The surface this binder covers is a helical patch on an archaeal SCP2 domain-containing protein, where methionine, tryptophan, alanine and leucine lie among mostly positive charges. All structures and binding outcomes here are computed rather than measured.

Target: MDELEQLLNEAIEKFKAKIEEDGAIKKELVGIKRTLFINVIDKDGYSFILDGPEIKDFKRGAIDEPDVKVTATEEDFILLFKGELKPMKAWATKRLVVKASIDDLLRVRKFLG

Starting binder: SREEELKEDRRILKVYINAYKQVKIEIAILEKKLASGSSGNEERKRRLKKLLEEFKEDLKYAIREIKEEIKELENQ

Folding the sequences together gives this model.
């Protein structure tokens, strides 16, 4: 399992735990369905489905017409998930590009940080 | 180089400040809409306002942090 895939699985498990601990977060997610694509430059990337409050179908590769598309290099994703590159700075320098609705764009920064 | 880092940090600071100003405007717009009791999407508006307020605080912290970085580079 490569480093980025491991970091992604850890981030997903951390987020799942947060949903179970915080009923307000769980309540906000119920009924929200989103497809997400982690677009790793020059690589296949990863996709998954938020079928709130569940996160499922994590796989390597893209998903057609994702609701949320996050683009960076593999190195930058590793730095982001390790907390060594701040999402706000990556966003401001265009090292991290997010394509999503305004609501989802604001939520994504929390997942990466 | 130090000069390239300063130039980049000052550019980032401008991006943060502009975003902070825009987020304040969007929050004010939502507050007016919520106070007027305009029909529909009231729960969504409150949720969006909360997300924007959280983003505003993140920007405020990011601004403080990059200003400190700029100050340190200027003092080298």
């Amino acid at each position: 399992m490569d480093e980025l895939e491991q970091l992604l699985n850890e981030a997903i498990e951390k987020f799942k735990a947060k949903i179970e601990e915080d009923g307000a977060i769980k309540k906000e997610l119920v009924g929200i369905k989103r497809t997400l694509f982690i677009n790793v430059i020059d690589k296949d990337g990863y996709s998954f489905i938020l079928d709130g409050p569940e996160i499922k179908d994590f796989k390597r590769g893209a998903i057609d017409e994702p609701d949320v598309k996050v683009t960076a290099t593999e190195e930058d994703f590793i730095l982001l998930f390790k907390g060594e590159l701040k999402p706000m700075k990556a966003w401001a320098t265009k090292r991290l590009v997010v394509k999503a609705s305004i609501d989802d764009l604001l939520r994504v920064r929390k997942f990466l940080g | 180089s130090r000069e390239e880092e300063l130039k980049e940090d000052r550019r980032i600071l401008k991006v943060y400040i502009n975003a902070y100003k825009q987020v304040k405007i969007e929050i004010a717009i939502l507050e007016k809409k919520l106070a007027s009791g305009s029909s529909g999407n009231e729960e969504r508006k409150r949720r969006l306002k909360k997300l924007l307020e959280e983003f505003k605080e993140d920007l405020k912290y990011a601004i403080r942090e990059i200003k400190e970085e700029i100050k340190e580079l200027e003092n080298q």

The binder's first helix lays Ile12, Val15, Tyr16 and Ala19 against the target stretch from Met88 to Thr93. Its second helix reaches target Met88, Lys89 and the stretch from Asp103 to Lys110. Each mutant is made from the incumbent, the best binder so far, and compared with it.

## Mutant 1

What happens with Glu8→Asp, Leu48→Asn, Phe55→Asn and Glu65→Leu? Phe55 rests on target Met88, Leu106 and Arg109. Glu8 grazes target Thr93, Leu48 grazes target Asp103 and Leu106, and Glu65 has no regular partner.

Predicted affinity falls sharply, and the binder cannot be placed reliably. Trading a well-packed ring for a small polar amide is the likeliest cause, though the mutations are not tested separately.

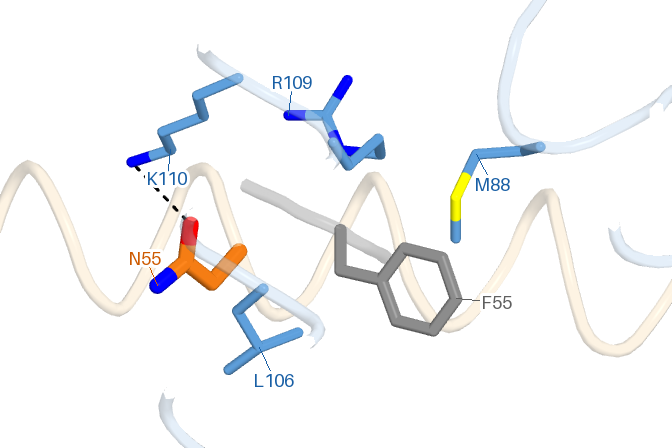
Phe55→Asn, with the old side chain gray, the new one orange, and target Met88, Leu106, Arg109 and Lys110 blue. The close-ups each come from a single predicted structure, whose polar contacts are dashed; the text counts only contacts that most of the models share.

## Mutant 2

Leu51 lies against target Leu106 and Arg107, Asp58 pairs with target Arg109, and Ala62 just reaches target Met88. How do Leu51→Asp, Asp58→Glu and Ala62→Leu fare?

The set is predicted to be beneficial, and this mutant becomes the incumbent. Asp51 still touches target Leu106 and forms a salt bridge with target Lys110, Glu58 keeps the arginine pairing, and Leu62 settles on the methionine. Ile12 also gains target Ala92, while Arg47 leaves the like charge of target Arg107. These gains may outweigh Asp51's closeness to target Glu28 and the loss of Glu54's bridges to target Arg109 and Lys110.

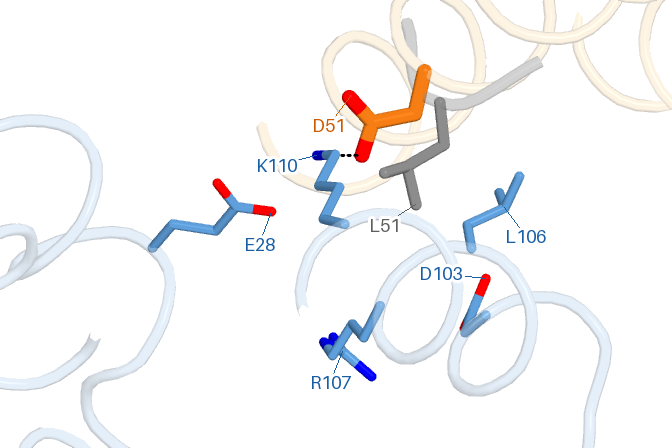
Leu51→Asp beside target Glu28, Leu106, Arg107 and Lys110.

## Mutant 3

Asp51 and Glu58 now pair with target Lys110 and Arg109, while Leu52 and Phe55 share target Leu106. What follows from Asp51→Glu, Leu52→Phe, Phe55→Tyr and Glu58→Asp?

Together they are predicted to be strongly deleterious, leaving no dependable model of the complex. Charges are preserved, so side-chain reach, bulk or the added hydroxyl presumably matters.

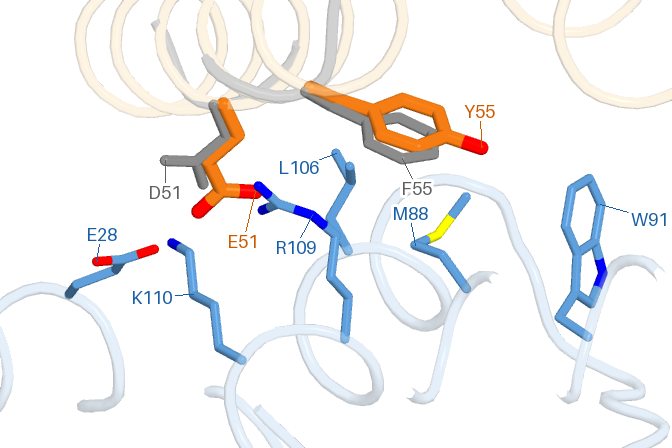
Phe55→Tyr and Asp51→Glu, overlaid on the incumbent's pose near target Met88, Leu106, Arg109 and Lys110.

## Mutant 4

What about Arg47→Trp, Asp51→Ala, Leu52→Tyr and Glu58→Val? Arg47 leans on target Glu28, Leu52 touches target Leu106, and the acids bridge to target Lys110 and Arg109.

Predicted affinity falls steeply. Trp47 hydrogen-bonds to target Glu28 and lies against target Asp103 and Arg107, Tyr52 adds target Ile102, and Glu54 and Glu69 gain bridges to target Arg109 and Lys89. But Ala51 and Val58 cannot form salt bridges, and the new contacts may not repay that loss.

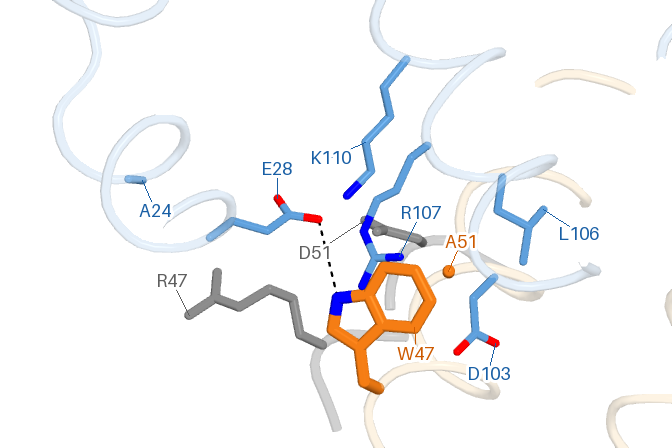
Asp51→Ala and Arg47→Trp with target Glu28, Asp103, Leu106, Arg107 and Lys110.

## Mutant 5

Ala19 sits against target Trp91 and Asp51 pairs with target Lys110, whereas Ile17 and Glu43 make no lasting contact. Where do Ile17→Gln, Ala19→Glu, Glu43→Ala and Asp51→Tyr lead?

They lead to a large fall in predicted affinity, with the binder's position uncertain. Pressing a charge against tryptophan could be costly, as could taking away the lysine's partner.

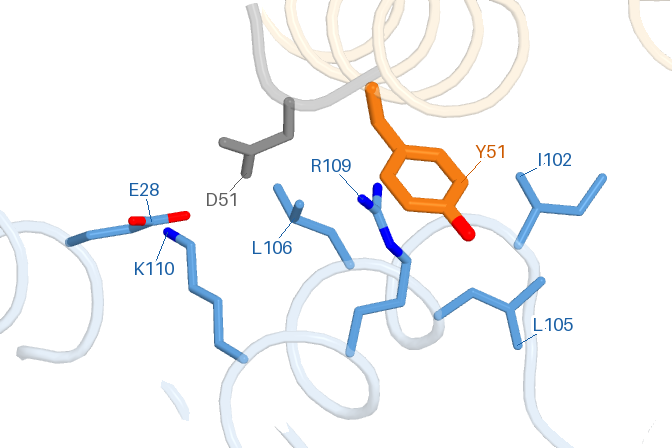
Asp51→Tyr among target Glu28, Leu106, Arg109 and Lys110.

## Mutant 6

How does the target receive Leu48→Tyr, Asp51→Lys and Phe55→Tyr? All three original residues touch target Leu106, Leu48 only lightly, and Asp51 lies between target Glu28 and Lys110.

The combination is predicted to be highly deleterious, and no clear binding mode emerges. Lys51 might suit the glutamate but would probably repel the lysine, and either tyrosine could disturb the packing.

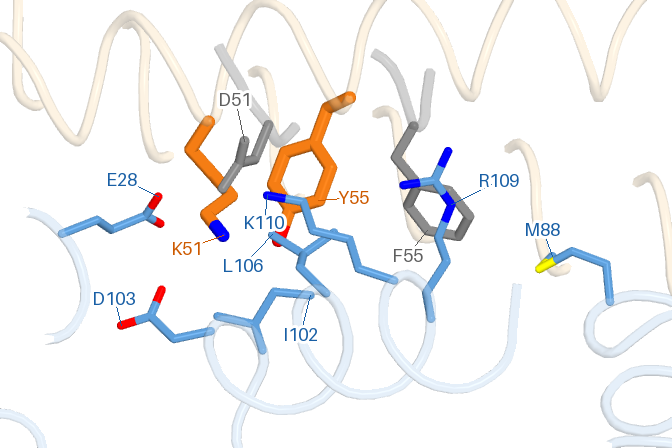
Asp51→Lys and Phe55→Tyr, superimposed on the incumbent's pose with target Glu28, Met88, Leu106 and Lys110.

## Mutant 7

Leu48 skims target Asp103 and Leu106, Glu58 pairs with target Arg109, and Leu62 covers target Met88. What do Leu48→Tyr, Glu58→Asp and Leu62→Phe do?

Predicted affinity falls far below the incumbent's, with no trustworthy placement. Aspartate at 58 makes its bridge in the starting binder, so crowding by the new rings seems the better explanation.

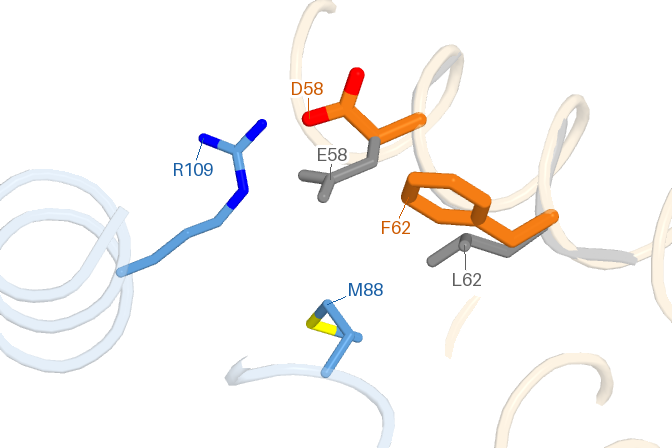
Leu62→Phe and Glu58→Asp, laid over the incumbent's pose beside target Met88 and Arg109.

## Mutant 8

What should we expect of Tyr16→Trp, Ser39→Gly and Phe55→Tyr? Tyr16 and Phe55 both contact target Met88, Tyr16 also meets target Ala92, and Ser39 sits in the loop without a target partner.

This mutant is predicted to be severely deleterious, and its docking is unresolved. Altering both rings around the same methionine may spoil their fit, while glycine could loosen the loop.

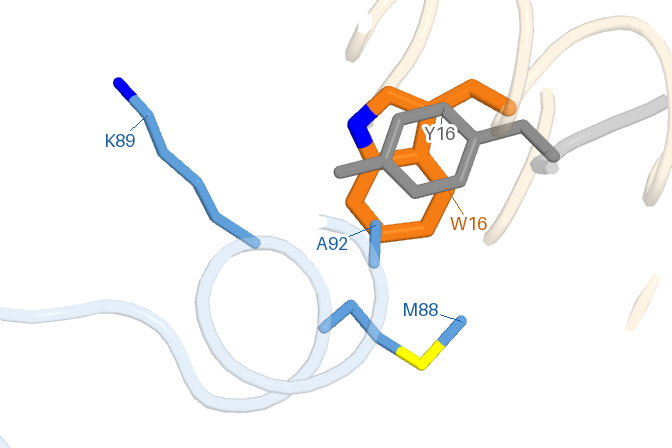
Tyr16→Trp next to target Met88, Lys89 and Ala92.

## Mutant 9

Glu8 brushes target Thr93, Ile12 rests on target Lys89, Ala92 and Thr93, and Phe55 spans target Met88, Leu106 and Arg109. Arg44 has no stable contact in this incumbent. How do Glu8→Lys, Ile12→Leu, Arg44→Lys and Phe55→Tyr turn out?

Predicted affinity falls heavily, with no reliable contacts to inspect. The recurring Tyr55 is a suspect, although extra positive charge near a basic surface may contribute.

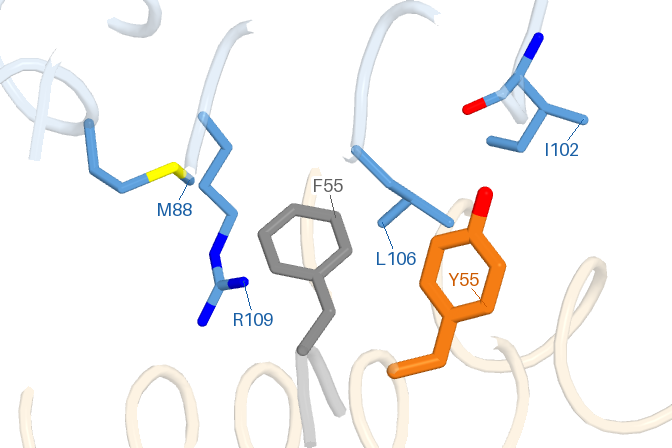
Phe55→Tyr, overlaid on the incumbent's pose with target Met88, Ile102, Leu106 and Arg109.

## Mutant 10

What comes of Glu8→Asn, Glu54→Gln, Phe55→Tyr and Glu58→Asn? Glu8 grazes target Thr93. The others meet target Arg109: Glu54 faintly, Phe55 by packing and Glu58 through a salt bridge.

The changes are predicted to be strongly deleterious, and the complex is poorly defined. Amides can hydrogen-bond but cannot balance the arginine's charge, which plausibly adds to any cost of Tyr55.

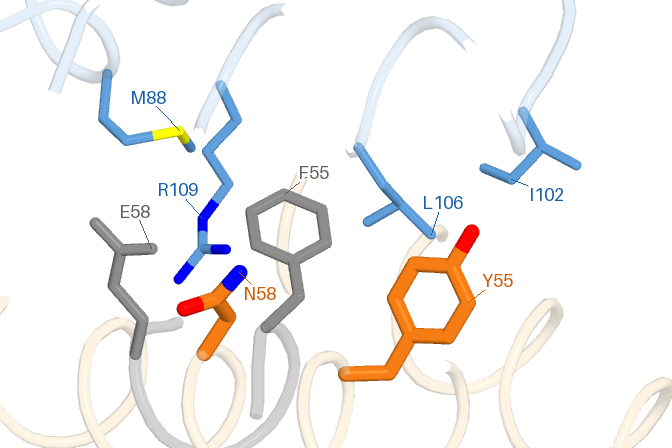
Phe55→Tyr and Glu58→Asn, set on the incumbent's pose near target Met88, Leu106 and Arg109.

## Mutant 11

Arg11 has no consistent target contact, Arg47 lies against target Glu28, and Leu48 brushes target Asp103 and Leu106. What is the effect of Arg11→Glu, Arg47→Asp and Leu48→Asp?

The fall in predicted affinity is large, and the binder finds no definite position. Although the site is mostly basic, the new aspartates would face its acidic edge, where repulsion is likely.

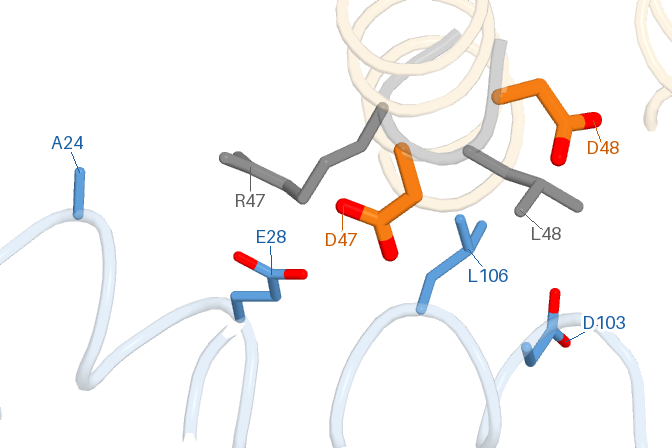
Arg47→Asp and Leu48→Asp, superimposed on the incumbent's pose with target Glu28, Asp103 and Leu106.

## Mutant 12

How about Ala19→Val, Leu48→Phe and Glu58→Leu? Ala19 touches target Trp91, Leu48 skims target Asp103 and Leu106, and Glu58 bridges to target Arg109.

This trio is predicted to be very deleterious, yielding no convincing arrangement. Added hydrophobic bulk apparently cannot replace the salt bridge, and branched valine may fit poorly against the tryptophan.

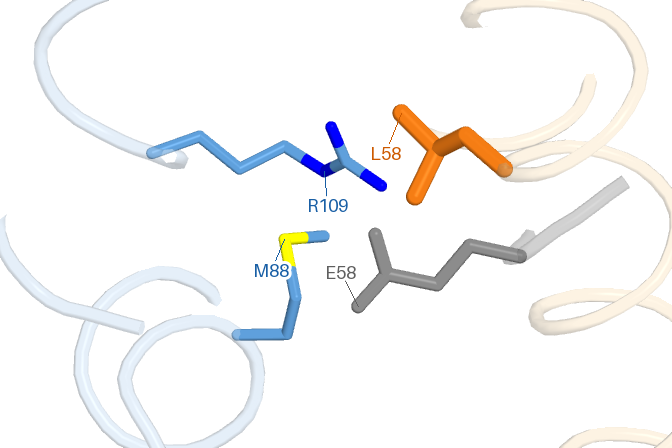
Glu58→Leu, laid over the incumbent's pose beside target Met88 and Arg109.

## Mutant 13

Val15 nestles against target Trp91 and Ala92, and Tyr16 against target Met88 and Ala92, while Arg11 lacks a partner. What happens with Arg11→Glu, Val15→Phe and Tyr16→Met?

Predicted affinity falls sharply, and the interface cannot be modelled with confidence. Phenylalanine may be too large for valine's place, and flexible methionine may poorly replace a flat ring.

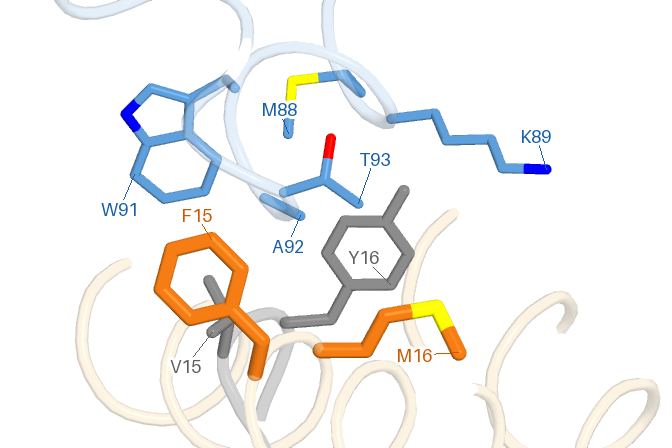
Val15→Phe and Tyr16→Met, overlaid on the incumbent's pose with target Met88, Trp91 and Ala92.

## Mutant 14

What do Glu43→Leu, Glu58→Pro and Leu59→Gln bring? Glu43 makes no regular contact, Glu58 pairs with target Arg109, and Leu59 lightly touches target Met88.

They are predicted to be highly deleterious, with the binding geometry left in doubt. Proline removes the charge and lacks the backbone hydrogen a helix needs, so it probably distorts the second helix too.

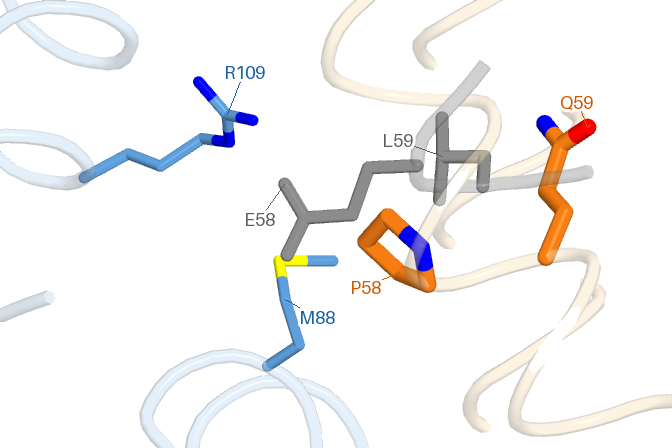
Glu58→Pro and Leu59→Gln, set on the incumbent's pose near target Met88 and Arg109.

## Mutant 15

Asp9 and Glu26 in the first helix, Asn41 in the loop and Lys49 in the second helix all lack lasting target contacts. What follows from Asp9→Glu, Glu26→Met, Asn41→Asp and Lys49→Val?

Predicted affinity rises, and all four mutations pass into the new incumbent. Glu9, one carbon longer, forms a salt bridge with target Lys89, and nonpolar Met26 meets target Ile102. Asp41 and Val49 remain without partners, and Arg47 again approaches the like charge of target Arg107. The wider interface probably explains the gain, but no single mutation can be credited.

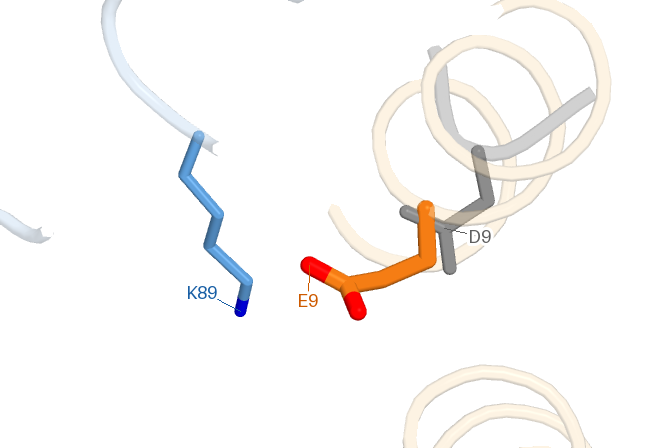
Asp9→Glu beside target Lys89.

## Mutant 16

How do Met26→Ala, Phe55→Val, Leu59→Ile and Leu62→Met compare? Met26 touches target Ile102. The others gather around target Met88, Leu59 only loosely, with Phe55 also reaching target Leu106 and Arg109.

Predicted affinity falls a long way. Ile59 and Met62 both lie against target Met88, but Val55 retains only target Arg109, Ala26 loses its partner, and Glu9's bridge disappears. The smaller side chains at 26 and 55 likely leave nonpolar surface uncovered.

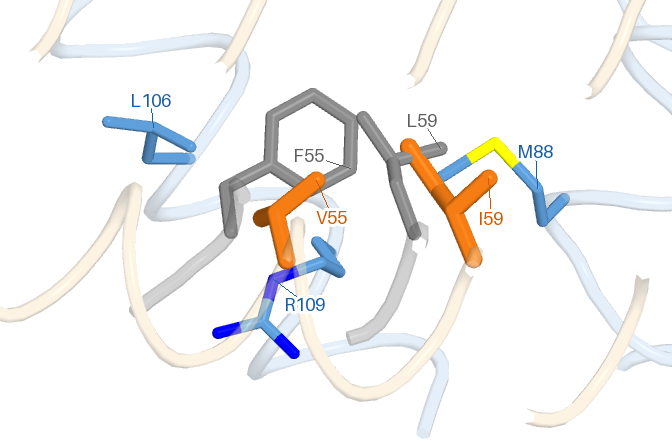
Phe55→Val and Leu59→Ile with target Met88, Leu106 and Arg109.

## Mutant 17

Lys50 has no regular partner, Leu52 rests on target Leu106, and Phe55 spans target Met88, Leu106 and Arg109. Where do Lys50→Arg, Leu52→Gly and Phe55→Tyr take the design?

The set is predicted to be severely deleterious, without a credible docked structure. Glycine removes a packing side chain and may weaken the helix, while tyrosine's hydroxyl may sit badly in largely nonpolar surroundings.

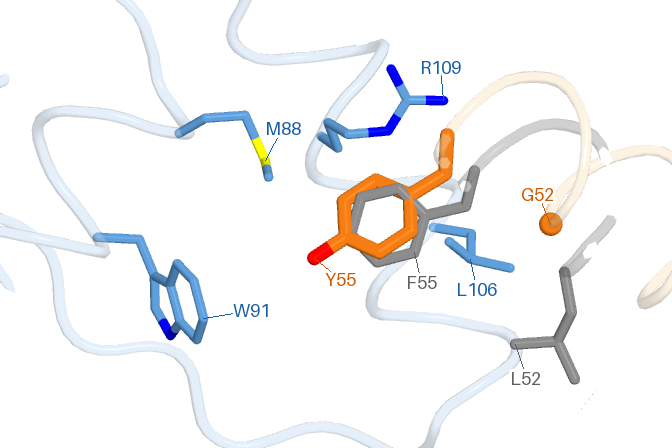
Phe55→Tyr and Leu52→Gly among target Met88, Trp91, Leu106 and Arg109.

## What the target asks for

The best design is mutant 15, whose predicted affinity is far above the starting binder's. It combines Leu51→Asp, Asp58→Glu and Ala62→Leu with Asp9→Glu, Glu26→Met, Asn41→Asp and Lys49→Val, and its interface is modelled with confidence.

Final binder: SREEELKEERRILKVYINAYKQVKIMIAILEKKLASGSSGDEERKRRLVKDLEEFKEELKYLIREIKEEIKELENQ

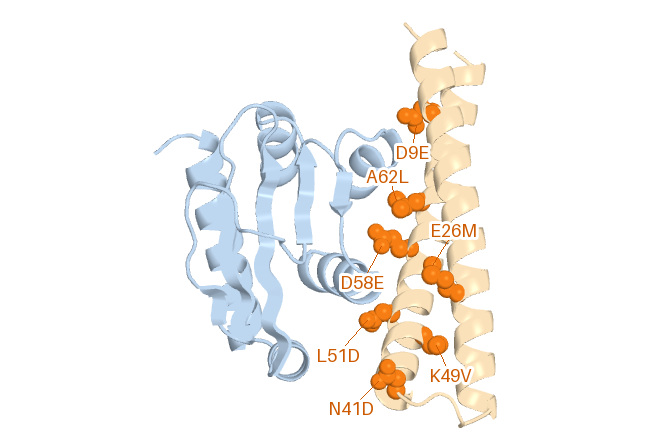
The final complex, with the target pale blue, the binder pale orange, and side chains that differ from the start as orange spheres.

The predictions favor a closely fitted nonpolar center. Phe55 spans target Met88, Leu106 and Arg109, flanked by leucines at 52 and 62. On the first helix, aliphatic Ile12 and Val15, aromatic Tyr16 and small Ala19 cover the surface around target Trp91 and Ala92, and the long Met26 extends to target Ile102.

Around that center, they favor acids facing the target's bases: Glu9 and Glu69 for target Lys89, Asp51 for target Lys110, and Glu54 and Glu58 for target Arg109. At the acidic edge, binder Arg44 pairs with target Asp103 and binder Arg47 lies against target Glu28.

The predictions argue against removing the charge at binder positions 51 or 58, enlarging 15 or 19, putting acids at 47 and 48 or rings at 48 and 62, and placing proline or glycine in the second helix. These warnings are inferences, since every mutation comes with others. The most often repeated concerns Phe55: every mutant that replaces it, even with tyrosine, has far lower predicted affinity.